Mutations in a nanobody directed at a bacterial DUF167 protein

This site on a bacterial DUF167 domain-containing protein confronts a binder with two kinds of chemistry. A strand and its adjoining loop are rich in long, positively charged side chains, whereas the neighbouring helix presents aliphatic ones. All structures and binding effects described here were inferred by computation, and none was observed experimentally.

Target sequence: MFIKLKVHPGARRDKLLKKAPDAYEIWTKSPPERGLANASALRQLSIALGIDVKKIMLIKGATSPAKIVKIISPEIEK

Starting nanobody (VHH) sequence: QVQLVESGGGMVQPGGSLRLSCAASGFTFSDYAMSWVRRAPGKGPEWVSTIGILVGRPYYADSVKGRFTISRDNAKNTLYLQMNSLKPEDTALYYCARDAVFDLDDDPDVHWGQGTQVTVSS

Predicted complex (target, then binder):
């Protein structure tokens, strides 16, 4: 299952809002520096889905606010 | 429109228990993560707990781990917070929020209720 993310690094507050069945918008206090905002975004998504963060693979957009992740979980793949 | 209505607050002595409820309407409840956030008098909001869409491990603030239990009943569109071993420091207005909200803000896309008051004092 693929999910679209829009990530806002360096935000005042952490939050994750579901925008569509396959799309989330994520704000993180973490800076936009290499990897930090991405790690925070994936952790927030793992909490919102109720799955281990290791089941979330960043497929596209490592250096872009617009990202695509793949979820490796039978419960989500429907 | 999204509506969230908290209830179950009250006055209890230290060591007491309360169970908070949040009745949800205006959206497909089972499709969203849900959070509890609290605001003590004169303080900013503090995230308490989040429960995900799938039946997984709920997530808690360190200050409430082992004492509070978040749960949901998707058939009744209701979120719960069981609060045990209550302390005076738990005195706050408790809000439920849709989505994984770890810090409250006044963003109009963040949906939260009016809150229910919990007061823990001798």
């Amino acid at each position: 299952m693929f999910i679209k993310l829009k990530v806002h690094p360096g935000a005042r507050r952490d939050k994750l809002l579901k925008k569509a069945p396959d799309a989330y918008e994520i704000w993180t206090k973490s800076p936009p520096e290499r990897g930090l905002a991405n790690a925070s975004a994936l952790r927030q998504l793992s909490i919102a889905l109720g799955i281990d963060v290791k089941k979330i693979m960043l497929i596209k957009g490592a250096t872009s606010p617009a990202k695509i992740v793949k979820i490796i979980s039978p419960e989500i793949e429907k | 429109q999204v509506q969230l209505v908290e209830s179950g607050g009250g006055m209890v002595q230290p060591g007491g228990s309360l169970r908070l409820s949040c009745a949800a309407s205006g959206f497909t409840f089972s499709d969203y993560a849900m959070s509890w956030v609290r605001r003590a008098p004169g303080k900013g909001p503090e995230w308490v707990s989040t429960i995900g869409i799938l039946v997984g491990r709920p997530y808690y603030a360190d200050s409430v781990k082992g004492r509070f239990t978040i749960s949901r009943d998707n058939a009744k569109n209701t979120l719960y917070l069981q609060m045990n071993s209550l302390k005076p420091e738990d005195t706050a207005l408790y809000y439920c929020a849709r989505d994984a909200v770890f810090d409250l803000d006044d963003d109009p896309d963040v949906h939260w209720g009016q809150g229910t008051q919990v007061t823990v004092s001798s």

Numbering is sequential along each chain rather than by an antibody scheme, and residues belong to the nanobody unless assigned to the target. In the starting model, the CDR1 and CDR3 loops met the target's basic stretch from Arg13 to Lys19, while CDR2 lay against the target helix around Ile47 to Leu49. Each candidate was made from, and compared with, the best design so far.

1. Glycine in place of Asp99, in CDR3, ranked worse. The aspartate had rested against target Leu17 and hydrogen-bonded to the backbone of target Lys18. Glycine has no side chain for either role, which may explain why the candidate could not be placed reliably on the target.

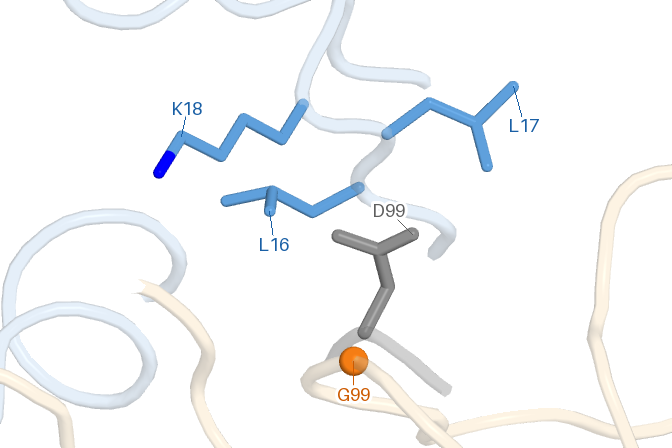
Glycine in place of Asp99, with the old side chain in gray, the new residue in orange and target Leu16, Leu17 and Lys18 in blue. Throughout, dashed lines are the polar contacts of just the one model drawn; the text counts only contacts that most of the models share.

2. Tryptophan in place of Asp99 was predicted to be severely damaging, and no dependable binding mode emerged. Like glycine, it removed the carboxylate suited to bonding with the target backbone, and its large ring probably also crowded the strand.

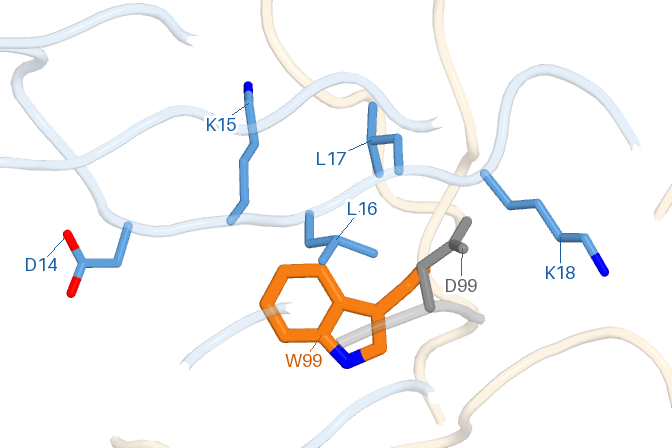
Tryptophan in place of Asp99, overlaid on the earlier pose beside target residues Asp14 to Lys18.

3. With leucine in place of Asp105, in CDR3, predicted binding was reduced. The aspartate had lain against target Arg13 and formed salt bridges with it and with target Lys15. Leucine is similar in shape but uncharged, so lost ion pairing plausibly left the complex poorly defined.

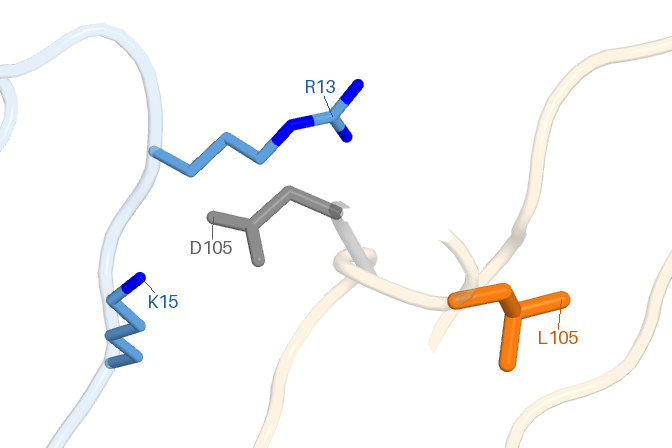
Leucine in place of Asp105, overlaid on the earlier pose beside target Arg13 and Lys15.

4. Lysine in place of Tyr32 (CDR1), with proline in place of Ile53 (CDR2), came out far behind in the prediction. Tyr32 had leaned on target Lys18, and Ile53 had shared a main-chain hydrogen bond with target Ala48. The new arrangement was uncertain. Lysine could repel target Lys18 and proline lacks a backbone NH, but their effects were not separated.

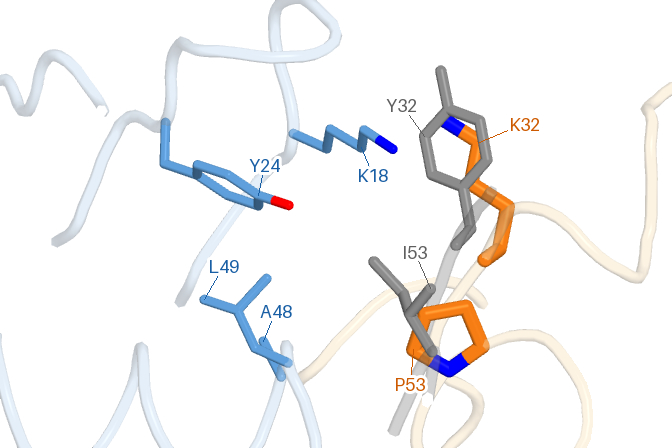
Lysine in place of Tyr32 and proline in place of Ile53, with target Lys18, Tyr24, Ala48 and Leu49.

5. For phenylalanine in place of Ala33 (CDR1) and isoleucine in place of Asp99, the predicted effect was strongly negative, and the interface could not be modelled with confidence. An aromatic ring may not fit where the alanine methyl met target Ala48, and the isoleucine side chain cannot hydrogen-bond to the backbone of target Lys18. Either mutation could have been responsible.

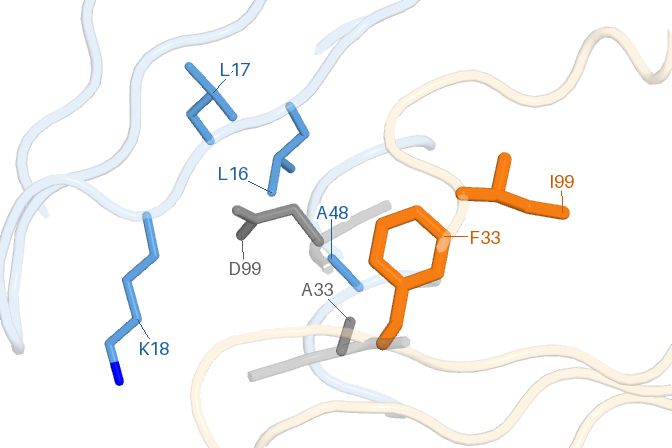
Phenylalanine in place of Ala33 and isoleucine in place of Asp99, with target Leu16, Leu17, Lys18 and Ala48.

6. Lysine in place of Asp107, in CDR3, ranked far worse. The aspartate had lain alongside target Lys15 in a salt bridge. Reversing its charge presumably turned attraction into repulsion, and the nanobody had no well-defined position on the target.

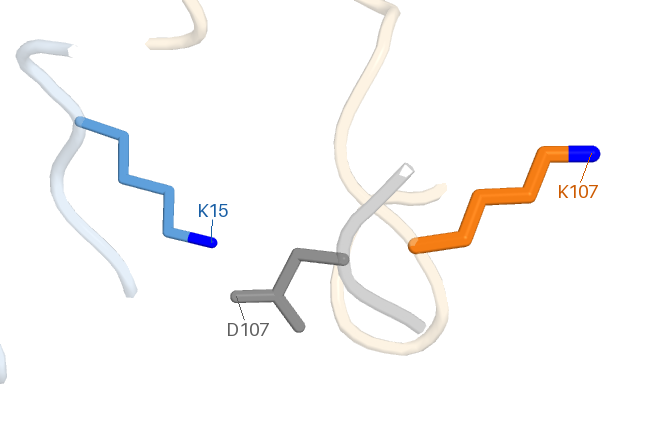
Lysine in place of Asp107, with target Lys15.

7. Glutamine in place of Asp103, also in CDR3, greatly reduced predicted binding. Asp103 had contacted target Arg13 and paired with target Lys29, whereas the glutamine's contacts could not be assigned reliably. A longer, neutral amide was apparently no substitute for a negative charge among these basic residues.

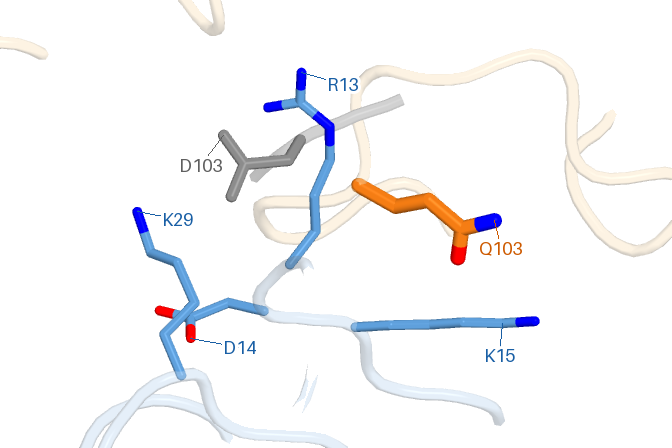
Glutamine in place of Asp103, with target Arg13, Asp14, Lys15 and Lys29.

8. Tyrosine in place of Leu54, in CDR2, came out ahead in the prediction. It preserved the main-chain hydrogen bond with target Leu49 and the packing against target Leu49 and Ile76, and it also reached target Met1. The larger ring probably covered this hydrophobic patch more fully. The candidate replaced the starting sequence as the best design so far.

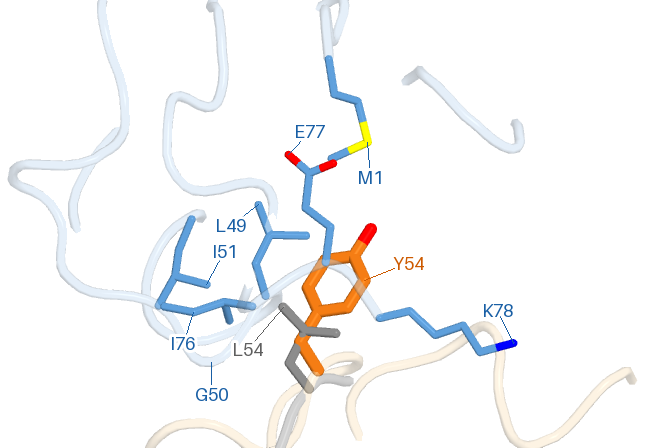
Tyrosine in place of Leu54, with target residues including Met1, Leu49, Ile51 and Ile76.

9. Asparagine in place of Tyr32 had a strongly negative predicted effect. The short amide only grazed target Lys18, where the ring had packed. CDR3 was affected too: Asp103, Asp105 and Asp109 lost salt bridges to target Arg13, Lys15 and Lys19, respectively. Asp103 gained hydrogen bonds to the backbone of target Asp14 but came close to its like charge. The tyrosine may therefore help to position the wider interface.

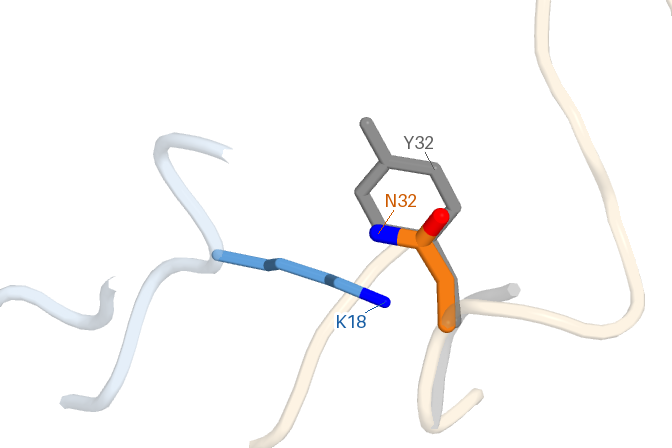
Asparagine in place of Tyr32, with target Lys18.

10. With valine in place of Tyr32, the candidate ranked far worse. Valine made no persistent contact with the target, so hydrophobicity alone seemed insufficient. The results at this position were all consistent with a need for a broad ring against the aliphatic stem of target Lys18.

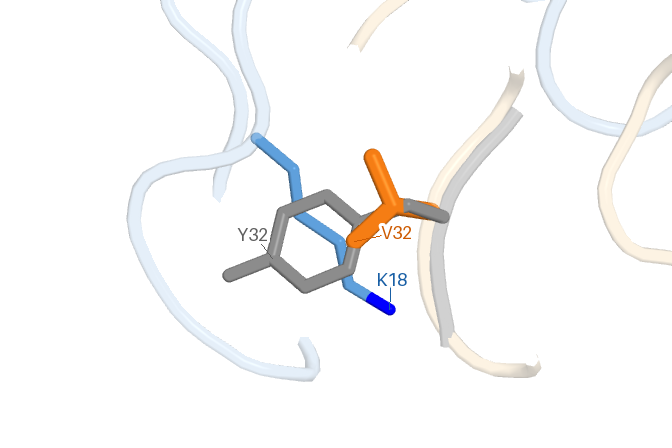
Valine in place of Tyr32, with target Lys18.

11. Serine in place of Ile53, with threonine in place of Phe102 (CDR3), was predicted to be highly damaging. Ile53 had bonded through its backbone to target Ala48, and Phe102 had covered target Asp14, Gln44 and Ile47. No trustworthy complex was obtained. Both mutations removed nonpolar bulk, a plausible cause, although neither was tested alone.

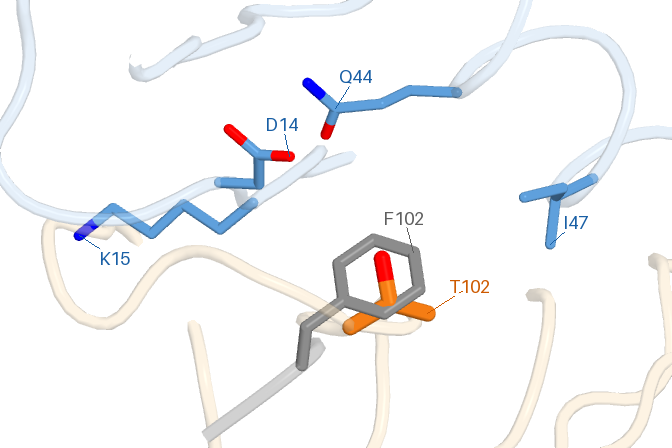
Threonine in place of Phe102, overlaid on the earlier pose beside target Asp14, Lys15, Gln44 and Ile47.

12. Tryptophan in place of Gly52 (CDR2) and isoleucine in place of Ala100 (CDR3) together came out far behind in the prediction, with no settled binding geometry. Gly52 had skimmed target residues Ile47 to Gly50. Ala100 had touched target Leu16 and Ala48 and shared a main-chain hydrogen bond with the former. Added bulk may have held the surfaces apart, but the pair did not reveal at which position.

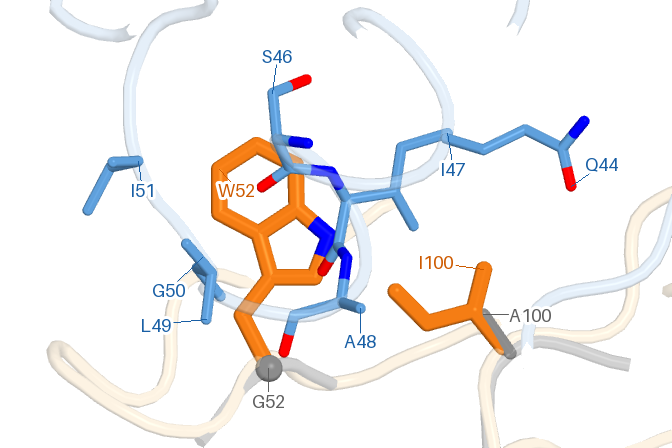
Tryptophan in place of Gly52 and isoleucine in place of Ala100, overlaid on the earlier pose beside target Gln44 and Ser46 to Ile51.

13. Lysine in place of Phe102 and tyrosine in place of Asp109, both in CDR3, sharply reduced predicted binding. They removed the ring that met the target helix and the salt bridge to target Lys19, and the new contacts were unresolved. Either loss could have mattered, as could a less negative loop facing a basic surface.

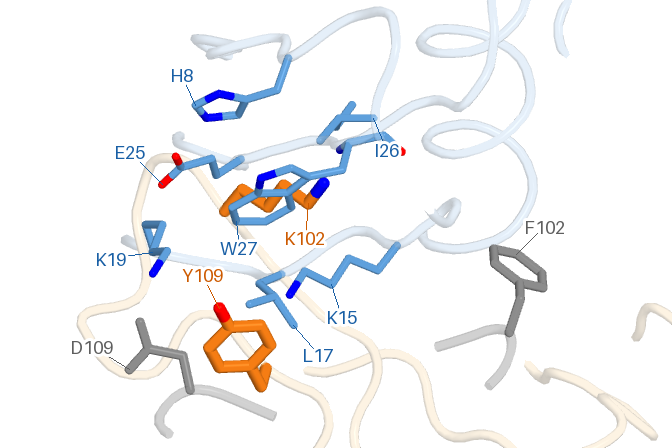
Lysine in place of Phe102 and tyrosine in place of Asp109, overlaid on the earlier pose beside target residues including Lys15, Leu17 and Lys19.

14. Tyrosine in place of Gly52 ranked far worse and gave no convincing docked structure. Glycine's light contact with the end of the target helix probably reflected a narrow gap, too tight for a ring. By extension, tryptophan here might have sufficed to impair candidate 12.

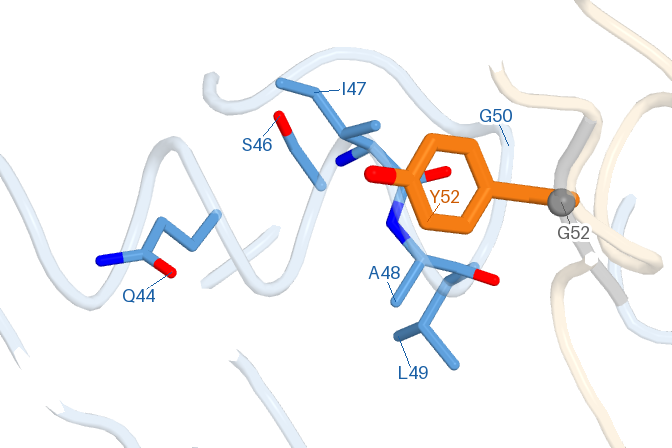
Tyrosine in place of Gly52, overlaid on the earlier pose beside target Gln44 and Ser46 to Gly50.

15. Arginine in place of Val55, in CDR2, was predicted to be advantageous. Valine had only brushed target Leu49. Arginine lay along target Glu77 and Lys78, with a main-chain hydrogen bond to the former and a hydrogen bond to the backbone of the latter. Elsewhere, Asp31 gained a salt bridge to target Lys78, Ile53 packed against that lysine, and Tyr54 reached target Ile51. The long, polar side chain appeared to draw the target's C-terminal end into the interface, and it was carried forward.

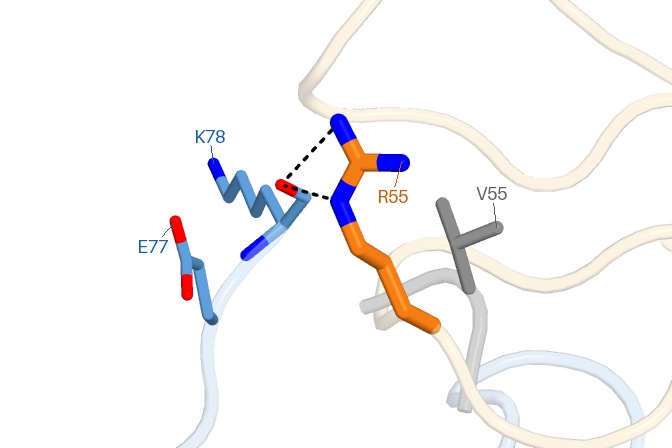
Arginine in place of Val55, with target Glu77 and Lys78.

16. With valine in place of Thr50 (CDR2) and leucine in place of Ala100, predicted binding was improved. Valine maintained the contact with target Ile47 while exchanging a hydroxyl for a methyl. Leucine kept the main-chain hydrogen bond and packing with target Leu16 and extended to target Gln44 and Ile47. Better nonpolar coverage of the helix was a likely reason, although neither mutation could be credited individually. Both were retained.

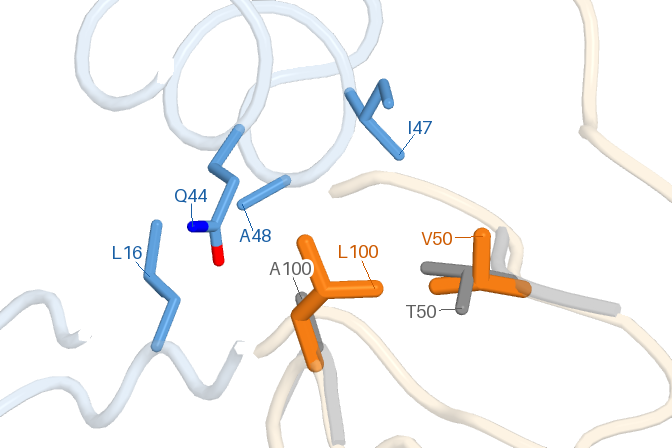
Valine in place of Thr50 and leucine in place of Ala100, with target Leu16, Gln44, Ile47 and Ala48.

17. Phenylalanine in place of Asp31, in CDR1, had a negative predicted effect. The backbone hydrogen bond to target Lys18 survived, but the salt bridge to target Lys78 did not. Ile53 and Tyr54 also lost their packing against target Lys78, and Arg55 its main-chain bond with target Glu77, suggesting that the aspartate had helped to hold the target's tail. The mutation was not kept.

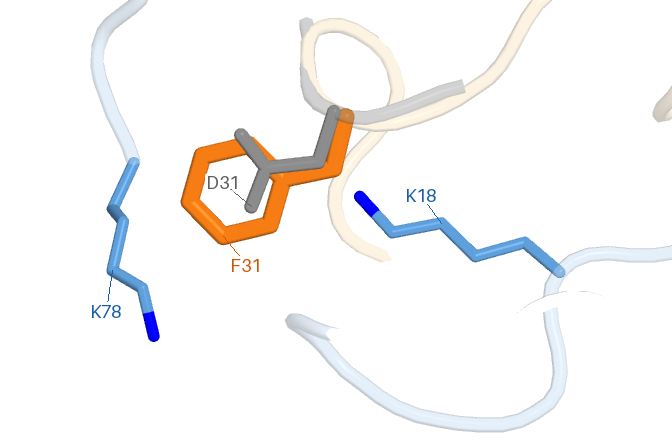
Phenylalanine in place of Asp31, with target Lys18 and Lys78.

The best design overall was candidate 16, which carried valine in place of Thr50, tyrosine in place of Leu54, arginine in place of Val55 and leucine in place of Ala100. It ranked far better than the starting nanobody, and its interface was predicted with confidence.

Final sequence: QVQLVESGGGMVQPGGSLRLSCAASGFTFSDYAMSWVRRAPGKGPEWVSVIGIYRGRPYYADSVKGRFTISRDNAKNTLYLQMNSLKPEDTALYYCARDLVFDLDDDPDVHWGQGTQVTVSS

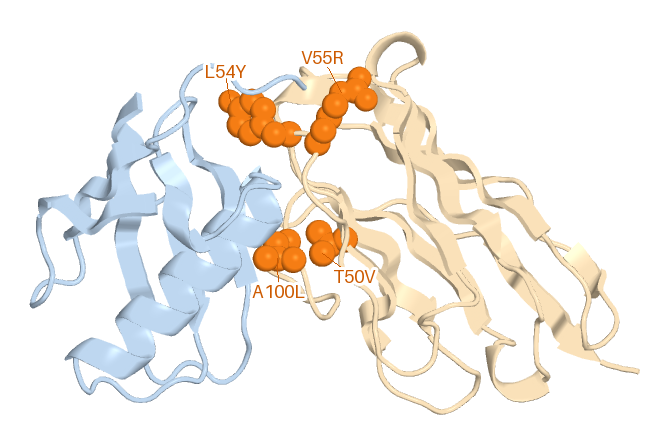
The final complex, with the target in pale blue, the nanobody in pale orange and the side chains that differ from the start as orange spheres.

Against the target's basic stretch, the predictions favored an acidic CDR3, with Asp103, Asp105, Asp107 and Asp109 facing target Arg13, Lys15 and Lys19. They also favored Asp99 bonded to the backbone of target Lys18 and the ring of Tyr32 against that residue. At the helix, the preferred surface was nonpolar, with Val50 and Leu100, tested only as a pair, joining Tyr59 around target Ile47. Toward the target's C-terminal end, the predictions favored an aromatic residue at nanobody position 54, arginine at 55 and an acid at 31, supported by main-chain hydrogen bonds from CDR2.

The predictions argued against neutralizing or reversing the interface aspartates, shortening Tyr32 or placing a ring at Gly52. Mutations of Ala33, Ile53, Phe102 and Asp109 fared poorly but were tried only in pairs, so the case for preserving each of these residues was less certain.